# Shaping a minibinder against a bacterial four-helix bundle

The target is a bacterial four-helix bundle protein, possibly one domain of a longer chain.

Target sequence: MKDFRDLKVWQKAVEFFETVVLDLEQFPKTEVVRIISGQVLRSASSISANIAEGYGRHKGAEYIHYLHIARGSTNESIDRYEKLKRLGYIDKKTFIDREGSLEEIRAMLTRMINRISE

The starting design is an 82-residue minibinder: MSDDEELRERARRALERLEAMGNPNSRRLRVAKRFLQIFLSNGDVQRDPFLRQYAQRYIAFVENLDDGGGDDDPDDLFALAA

Structure prediction before any mutation:
């Protein structure tokens, strides 16, 4: 593995970020959507950014620290999508798909943390 | 010109180029266009350091389209900040 871009978890996080951007395209241009857009984009971007930041540091404690932040941002993104569903901006099928992608990312991050922690 | 004003101006010019292209089929172009629209209209997005990095990568992607850009970009400028 030569670069953080070779990490599958990073690739999936970026794909999720792109999916968020396209999901937001479909929502009405209201003040509520503007606020939600900032929040969900922030949490989604944090996943990939923290994976990359951790990879650029030493393995071990610093890497684990950034992977924990990425996992926390993954959970925050699930929370934001749950709210989008409850507010009626996405249907249940879309929510299940997005939650599934985030759960996959979370599982990958958990495995990485466990491997580094031994 | 402040770094914030410079970034917004580059984003505005990049978005103008994307708007002039009509409706491209490229997923990357659609994402770039929509993200830059959000970026220019949302101060919280403009202030977020990670989202600013995404903006810089999308802007650079659009700025380099005349160099045979799109999927052939060897560095995939959407890597970290995109």
């Amino acid at each position: 593995m030569k670069d953080f871009r070779d990490l599958k978890v990073w690739q999936k996080a970026v794909e999720f970020f792109e999916t968020v951007v396209l999901d937001l395209e479909q929502f009405p241009k209201t003040e509520v959507v503007r606020i939600i857009s900032g929040q969900v984009l922030r949490s989604a971007s944090s996943i990939s950014a923290n994976i990359a930041e951790g990879y650029g540091r030493h393995k071990g404690a610093e890497y684990i620290h950034y992977l924990h932040i990425a996992r926390g941002s993954t959970n925050e993104s699930i929370d934001r999508y749950e709210k989008l569903k409850r507010l009626g901006y996405i249907d249940k099928k879309t929510f299940i798909d997005r939650e599934g992608s985030l759960e996959e990312i979370r599982a990958m991050l958990t495995r990485m943390i466990n491997r580094i922690s031994e | 010109m402040s770094d914030d004003e410079e970034l917004r101006e580059r984003a505005r010019r990049a978005l103008e180029r994307l708007e002039a292209m009509g409706n491209p089929n490229s997923r990357r172009l659609r994402v770039a266009k929509r993200f830059l629209q959000i970026f220019l209209s949302n101060g919280d997005v403009q202030r977020d350091p990670f989202l600013r990095q995404y903006a810089q990568r999308y802007i650079a992607f659009v700025e380099n389209l005349d160099d045979g850009g799109g999927d052939d970009d060897p560095d995939d400028l959407f890597a970290l900040a995109a």

The site lies along the target's helices. It offers the hydrophobic Phe17, Val21, Leu22, Leu24 and Leu41, the small Ser45, Ser46, Ser48 and Ala49, and charged residues including Glu18, Glu25, Arg34 and Arg42.

All complexes here are computer models, so every binding outcome is a prediction and not a measurement. Each variant is built on, and compared with, the best design so far, called the reference. Swaps are always in the binder.

## Phe35 to Tyr and Tyr58 to Glu

Phe35 rests against the target's Phe17 and Val21, and Tyr58 also meets Phe17. What happens when the first gains a hydroxyl and the second becomes an acid?

Result: The variant scores about level with the reference, which stays. Tyr35 keeps the same partners, probably because it keeps the ring. Glu58 makes no lasting contact, and the binder's Tyr54 loses its hydrogen bond to target Ser48.

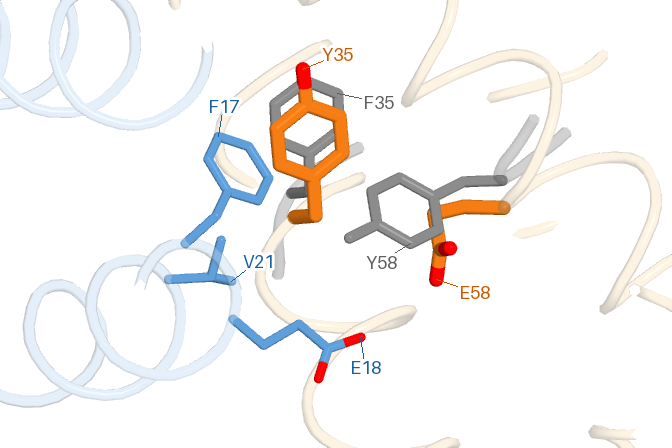
Phe35 to Tyr and Tyr58 to Glu near target Phe17, Glu18 and Val21, with old side chains gray, new ones orange and target residues blue. Only one of the repeated predictions is pictured each time, with dashes for its possible hydrogen bonds; the text counts only contacts that most of the models share.

## Asn23 to Pro and Asp48 to Asn

Both sit in loops. Asn23 has no steady target partner, while Asp48 forms a salt bridge with target Arg42. How does the binder fare with a proline added and that charge removed?

Result: It outperforms the reference in silico, and both swaps carry forward. Asn48 only grazes target Arg42 and Ser45, and Pro23 stays clear of the target. Proline may stiffen its loop, but the contacts do not explain the gain, and neither swap can be credited alone.

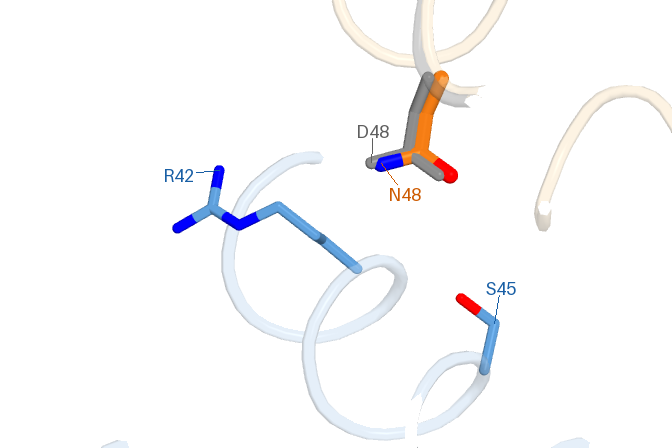
Asp48 to Asn beside target Arg42 and Ser45.

## Phe50 to Ala

Phe50, in the binder's fourth helix, covers target Ser45, Ser46 and Ala49. Does its ring matter?

Result: The score hardly moves, and the reference stands. Ala50 reaches only Ser45, which suggests that covering this patch of small side chains adds little.

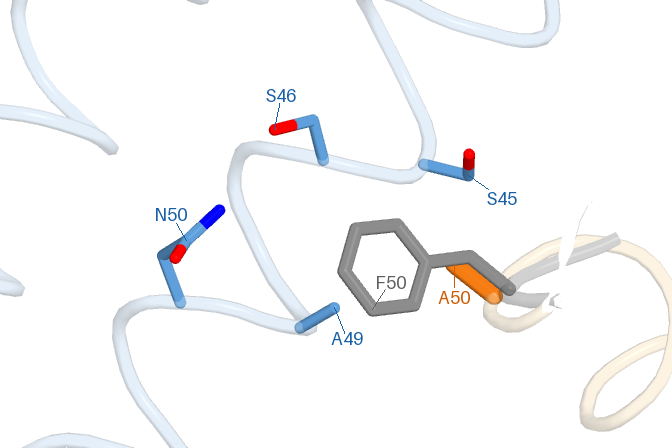
Phe50 to Ala near target Ser45, Ser46, Ala49 and Asn50.

## Phe35 to Val

Can a small, branched hydrophobe replace the second helix's Phe35 against target Phe17 and Val21?

Result: This variant scores far below the reference and yields no reliable bound model. Valine is probably too short to fill the ring's space.

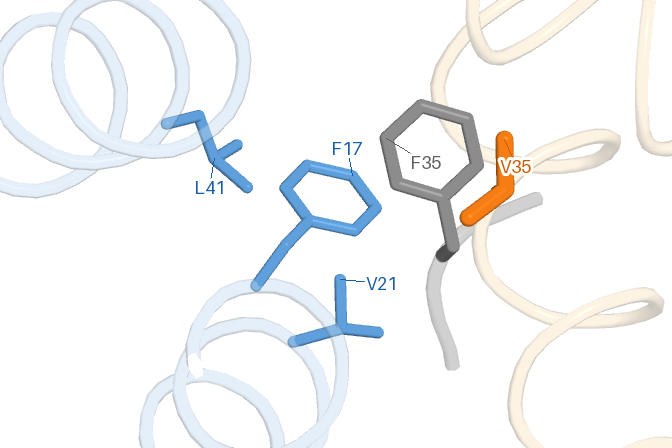
Phe35 to Val with target Phe17, Val21 and Leu41.

## Arg30 to Trp

Arg30, in the second helix, lies against target Leu22 and pairs with Glu25. What does a bulky aromatic do here?

Result: It underperforms badly in silico, and its placement on the target is uncertain. The rigid indole may not fit where a flexible, charged chain does.

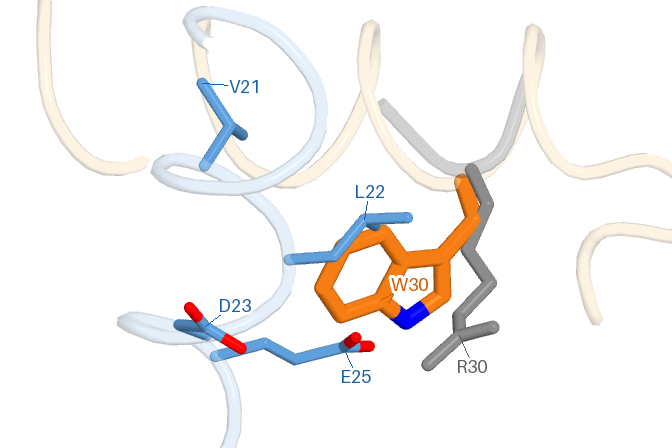
Arg30 to Trp, overlaid on the reference pose, near target Val21, Leu22, Asp23 and Glu25.

## Phe35 to Leu and Asp44 to Asn

Phe35 contacts target Phe17 and Val21, while Asp44, in the third helix, has no regular partner. How do leucine and a neutral amide compare?

Result: The pair scores below the reference. Leu35 touches the same residues, and Asn44 remains unengaged. Leucine may fit less snugly than a flat ring, though the second swap could contribute.

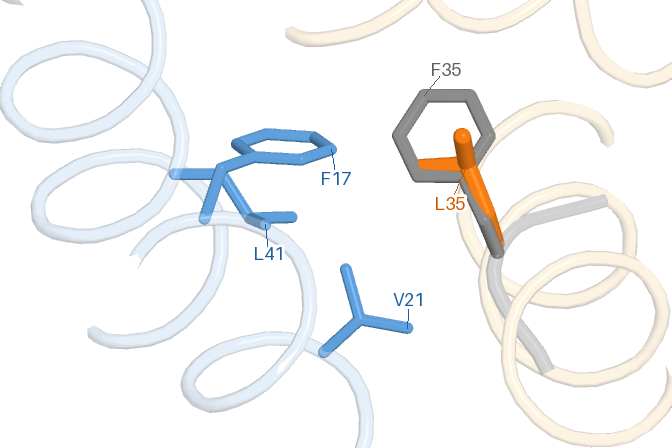
Phe35 to Leu with target Phe17, Val21 and Leu41.

## Tyr58 to Arg

In the current reference, Tyr58 just brushes target Phe17 and Glu18. What does a positive charge bring?

Result: The variant underperforms in silico. Arg58 finds no steady partner, and the binder's Phe50, Leu51 and Tyr54 all lose touch with target Ser45. Since the earlier Glu58 variant holds level without a ring here, arginine itself may be unsettling the fourth helix.

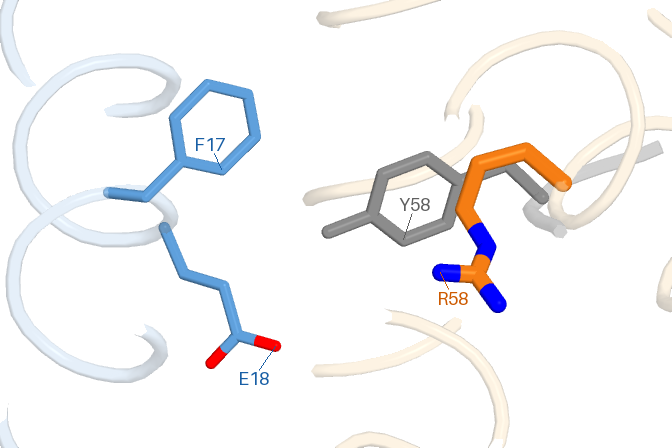
Tyr58 to Arg near target Phe17 and Glu18.

## Asp76 to Tyr

Asp76, in the fifth helix, makes no persistent contact with the target. Does a large aromatic change things?

Result: The two designs score about alike, so Asp76 stays. Tyr76 does not engage the target either, which probably explains the tie.

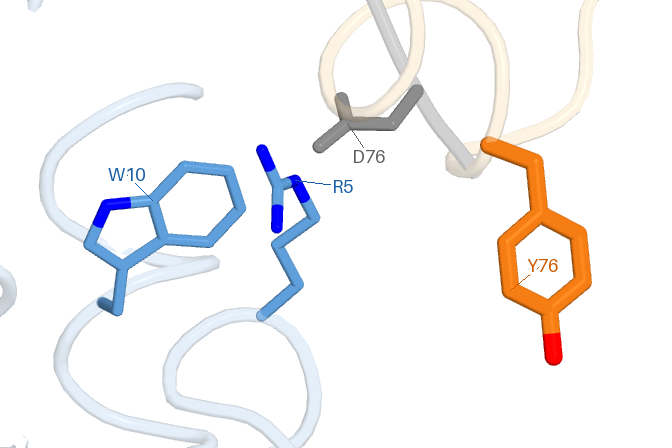
Asp76 to Tyr with target Arg5 and Trp10.

## Val31 to Arg and Tyr54 to Trp

Val31 nestles among target Glu18, Val21 and Leu22. Tyr54 lies against Phe17 and Ser45 and hydrogen-bonds to Ser48. What follows when both grow?

Result: The score falls far below the reference's, with no dependable docked structure. Arginine may crowd a largely hydrophobic spot, while tryptophan adds bulk and drops the hydroxyl. Either could be responsible.

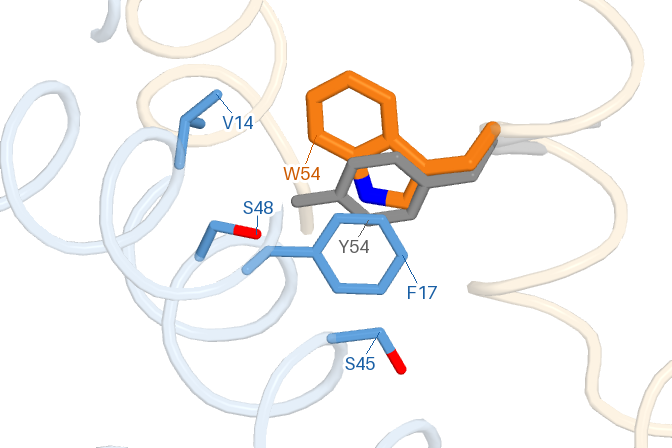
Tyr54 to Trp, overlaid on the reference pose, with target Val14, Phe17, Ser45 and Ser48.

## Ala79 to Glu

Ala79, in the terminal loop, makes glancing contact with target Arg5. What difference does an acid make?

Result: Essentially none, and the reference remains. Glu79 forms no stable salt bridge or other contact, so it probably just faces solvent.

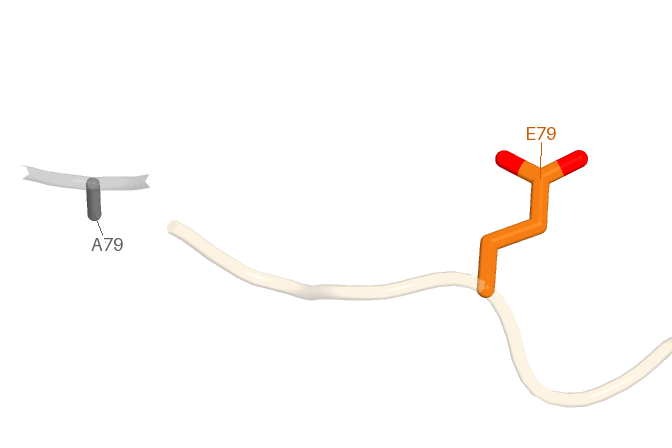
Ala79 to Glu, with the earlier binder overlaid on the new pose and no target residue near enough to draw.

## Arg27 to Leu

Arg27, in the second helix, hydrogen-bonds to target Thr19 and leans on Leu22. Is a purely hydrophobic side chain suitable?

Result: Leucine underperforms by a wide margin in silico. It keeps the Leu22 contact but cannot form the hydrogen bond. Arginine's polar, positive tip seems important beside target Thr19 and the acidic Glu18.

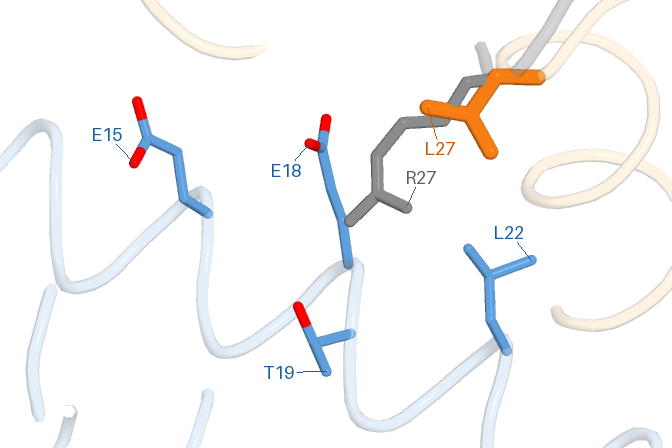
Arg27 to Leu near target Glu15, Glu18, Thr19 and Leu22.

## Asn42 to Pro

The loop residue Asn42 sits against the target's Arg34 and hydrogen-bonds to its backbone. How does proline behave here?

Result: It scores far below the reference. Pro42 only skims target Arg34, although the binder's Asn48 and Leu51 now meet target Arg42. Proline cannot donate a hydrogen bond and may also bend the loop away.

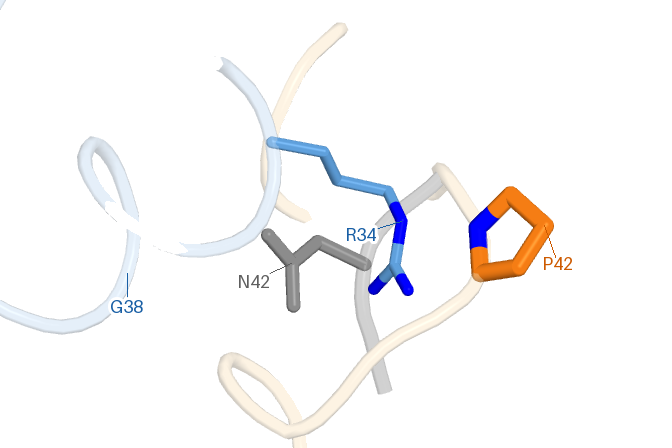
Asn42 to Pro beside target Arg34 and Gly38.

## Phe35 to Lys and Tyr54 to Phe

Both residues contact target Phe17, with Phe35 also reaching Val21, and Tyr54 reaching Ser45 and Ser48. What if one gains a charge and the other sheds its hydroxyl?

Result: The variant underperforms severely in silico, and no convincing complex emerges. Burying lysine against hydrophobic residues is a plausible cause, but the hydroxyl's share cannot be separated.

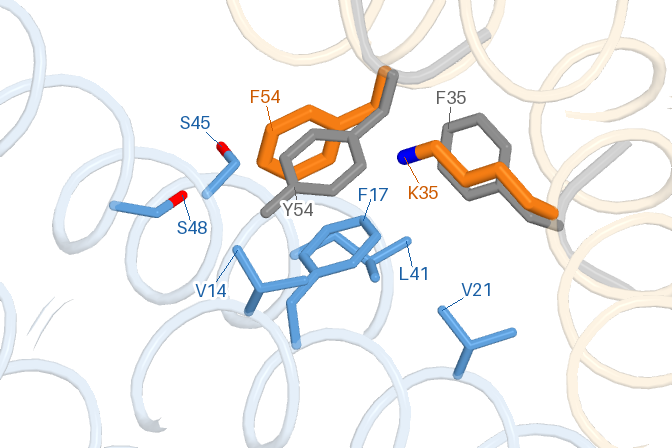
Phe35 to Lys and Tyr54 to Phe, overlaid on the reference pose, with target Phe17, Val21, Ser45 and Ser48.

## Asn48 to His and Leu51 to Phe

Asn48 lightly touches target Arg42 and Ser45, while Leu51, in the fourth helix, fits against Phe17, Leu41 and Ser45. How do two rings fare?

Result: They score far below the reference, despite new contacts. Both meet target Arg42, Phe51 keeps leucine's partners, and the binder's Asp44 pairs with target Arg34. However, Tyr54 loses its bond to target Ser48, so the added bulk may be shifting the helix.

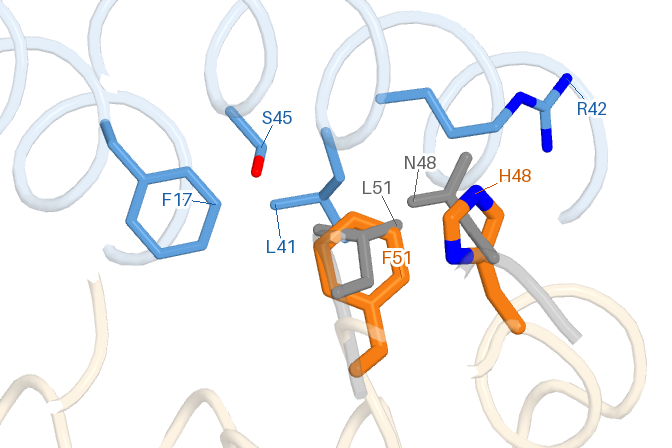
Asn48 to His and Leu51 to Phe with target Phe17, Leu41, Arg42 and Ser45.

## Phe35 to Met

Methionine is long, hydrophobic and flexible. Can it take over Phe35's place against target Phe17 and Val21?

Result: In silico, it underperforms heavily. Met35 touches both residues, so the contacts alone do not explain the drop. A rigid aromatic face probably matters more than hydrophobicity alone.

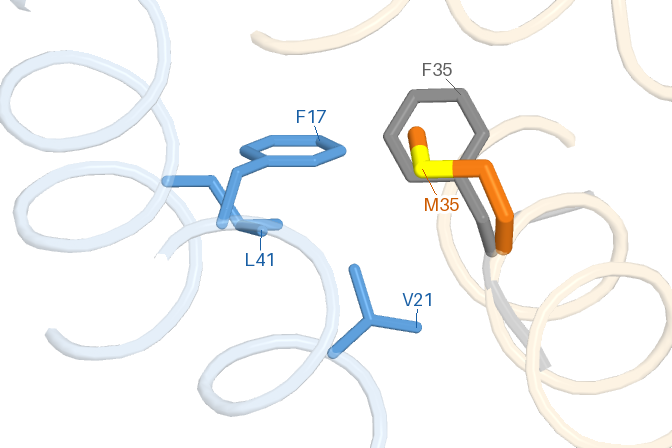
Phe35 to Met with target Phe17, Val21 and Leu41.

## Val31 to Arg and Phe50 to Thr

Val31 contacts target Glu18, Val21 and Leu22, and Phe50 spans Ser45, Ser46 and Ala49. What happens when both turn polar?

Result: The variant scores far below the reference and has no trustworthy binding pose. Position 50 tolerates alanine, and both Arg31 variants fare poorly, so suspicion falls on arginine, although it is never tested alone.

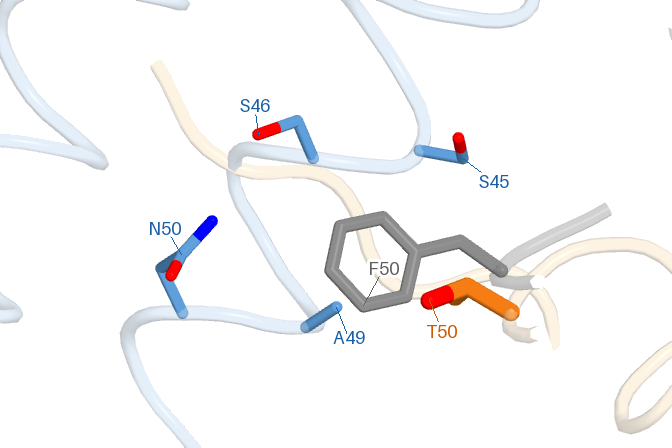
Phe50 to Thr, overlaid on the reference pose, near target Ser45, Ser46, Ala49 and Asn50.

## Phe35 to Ser

What if a small, polar serine replaces the ring that meets target Phe17 and Val21?

Result: The score lands far below the reference's. Ser35 scarcely reaches Val21 and misses Phe17, and the binder's Val31 also loses Val21. The gap probably loosens the surrounding interface.

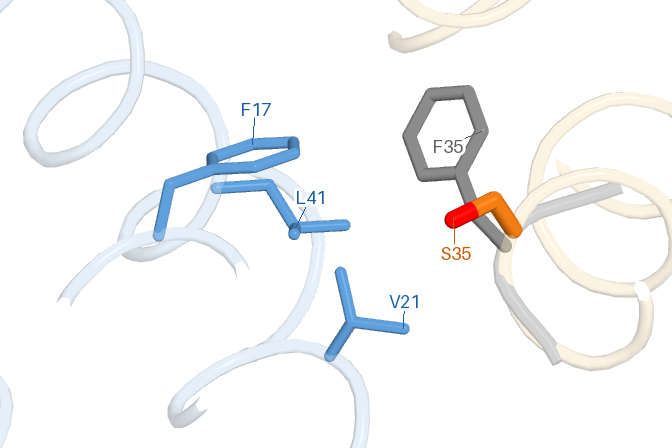
Phe35 to Ser with target Phe17, Val21 and Leu41.

## Arg34 to Pro

The binder's own Arg34 lies against target Val21 and Glu25. What does proline do here, within the second helix?

Result: The variant outperforms the reference in silico and replaces it. Pro34 keeps both partners. The binder's Arg27 moves from target Leu22 onto Glu18, and its Arg30 loses the salt bridge to Glu25. Proline usually strains a helix, but its compact ring may suit Val21. It also removes a positive charge that lies near target Lys29 in the starting design.

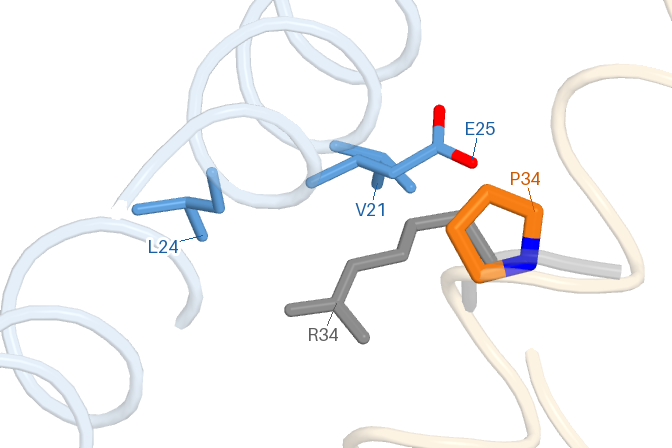
Binder Arg34 to Pro with target Val21, Leu24 and Glu25.

## Tyr54 to Arg and Phe78 to Leu

Tyr54 contacts target Phe17, Ser45 and Ser48, while Phe78, in the fifth helix, rests on Trp10 and Val14. How does the binder respond to replacing both rings?

Result: It scores far below the reference, and the model cannot place it with confidence. Arginine may suit the Phe17 surface poorly, and leucine may cover Trp10 less well, but their effects are not separated.

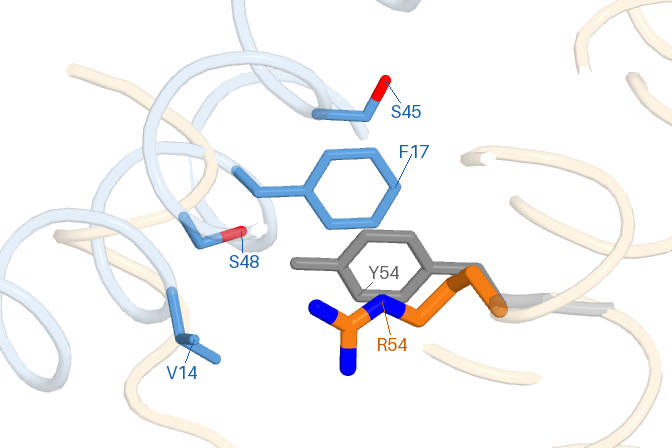
Tyr54 to Arg, overlaid on the reference pose, with target Val14, Phe17, Ser45 and Ser48.

## What this target wants from a binder

The best design carries Asn23 to Pro, Asp48 to Asn and Arg34 to Pro. It scores above the starting design, with a confidently predicted interface.

Final sequence: MSDDEELRERARRALERLEAMGPPNSRRLRVAKPFLQIFLSNGDVQRNPFLRQYAQRYIAFVENLDDGGGDDDPDDLFALAA

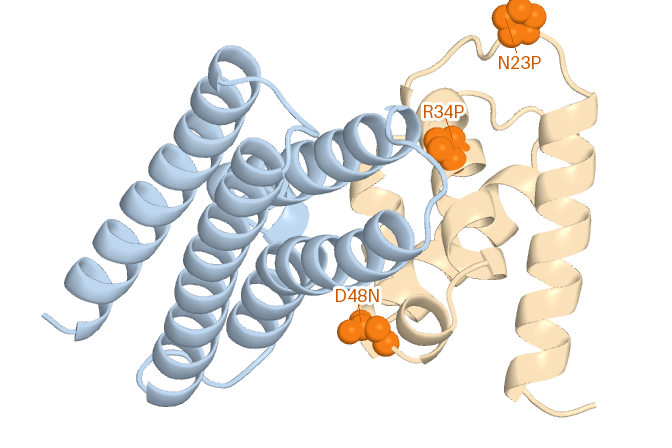
The final complex, with the target pale blue, the binder pale orange and side chains that differ from the start as orange spheres.

The predictions favor a closely fitted hydrophobic core over target Phe17, Val21 and Leu41. Binder position 35 needs an aromatic ring, phenylalanine or apparently tyrosine. Around it sit the compact Val31 and Pro34, along with Leu51 and Tyr54, although positions 31, 51 and 54 are changed only in paired swaps. Ile38 covers target Leu24 and Leu41 but is untested, and Phe78 covers Trp10 and Val14 but is never changed alone.

At the rim, the models favor Arg27, which ends up in a salt bridge with target Glu18, and Asn42, which hydrogen-bonds to the backbone of target Arg34. Positions 50, 76 and 79 tolerate their single swaps, and the salt bridge at 48 appears dispensable.

The predictions argue against nonaromatic residues at 35, tryptophan at 30, leucine at 27, proline at 42, arginine at 58 and, less certainly, arginine at 31 or extra bulk at 48 and 51. Across these variants, the right shape and chemistry appear to matter more than additional contacts.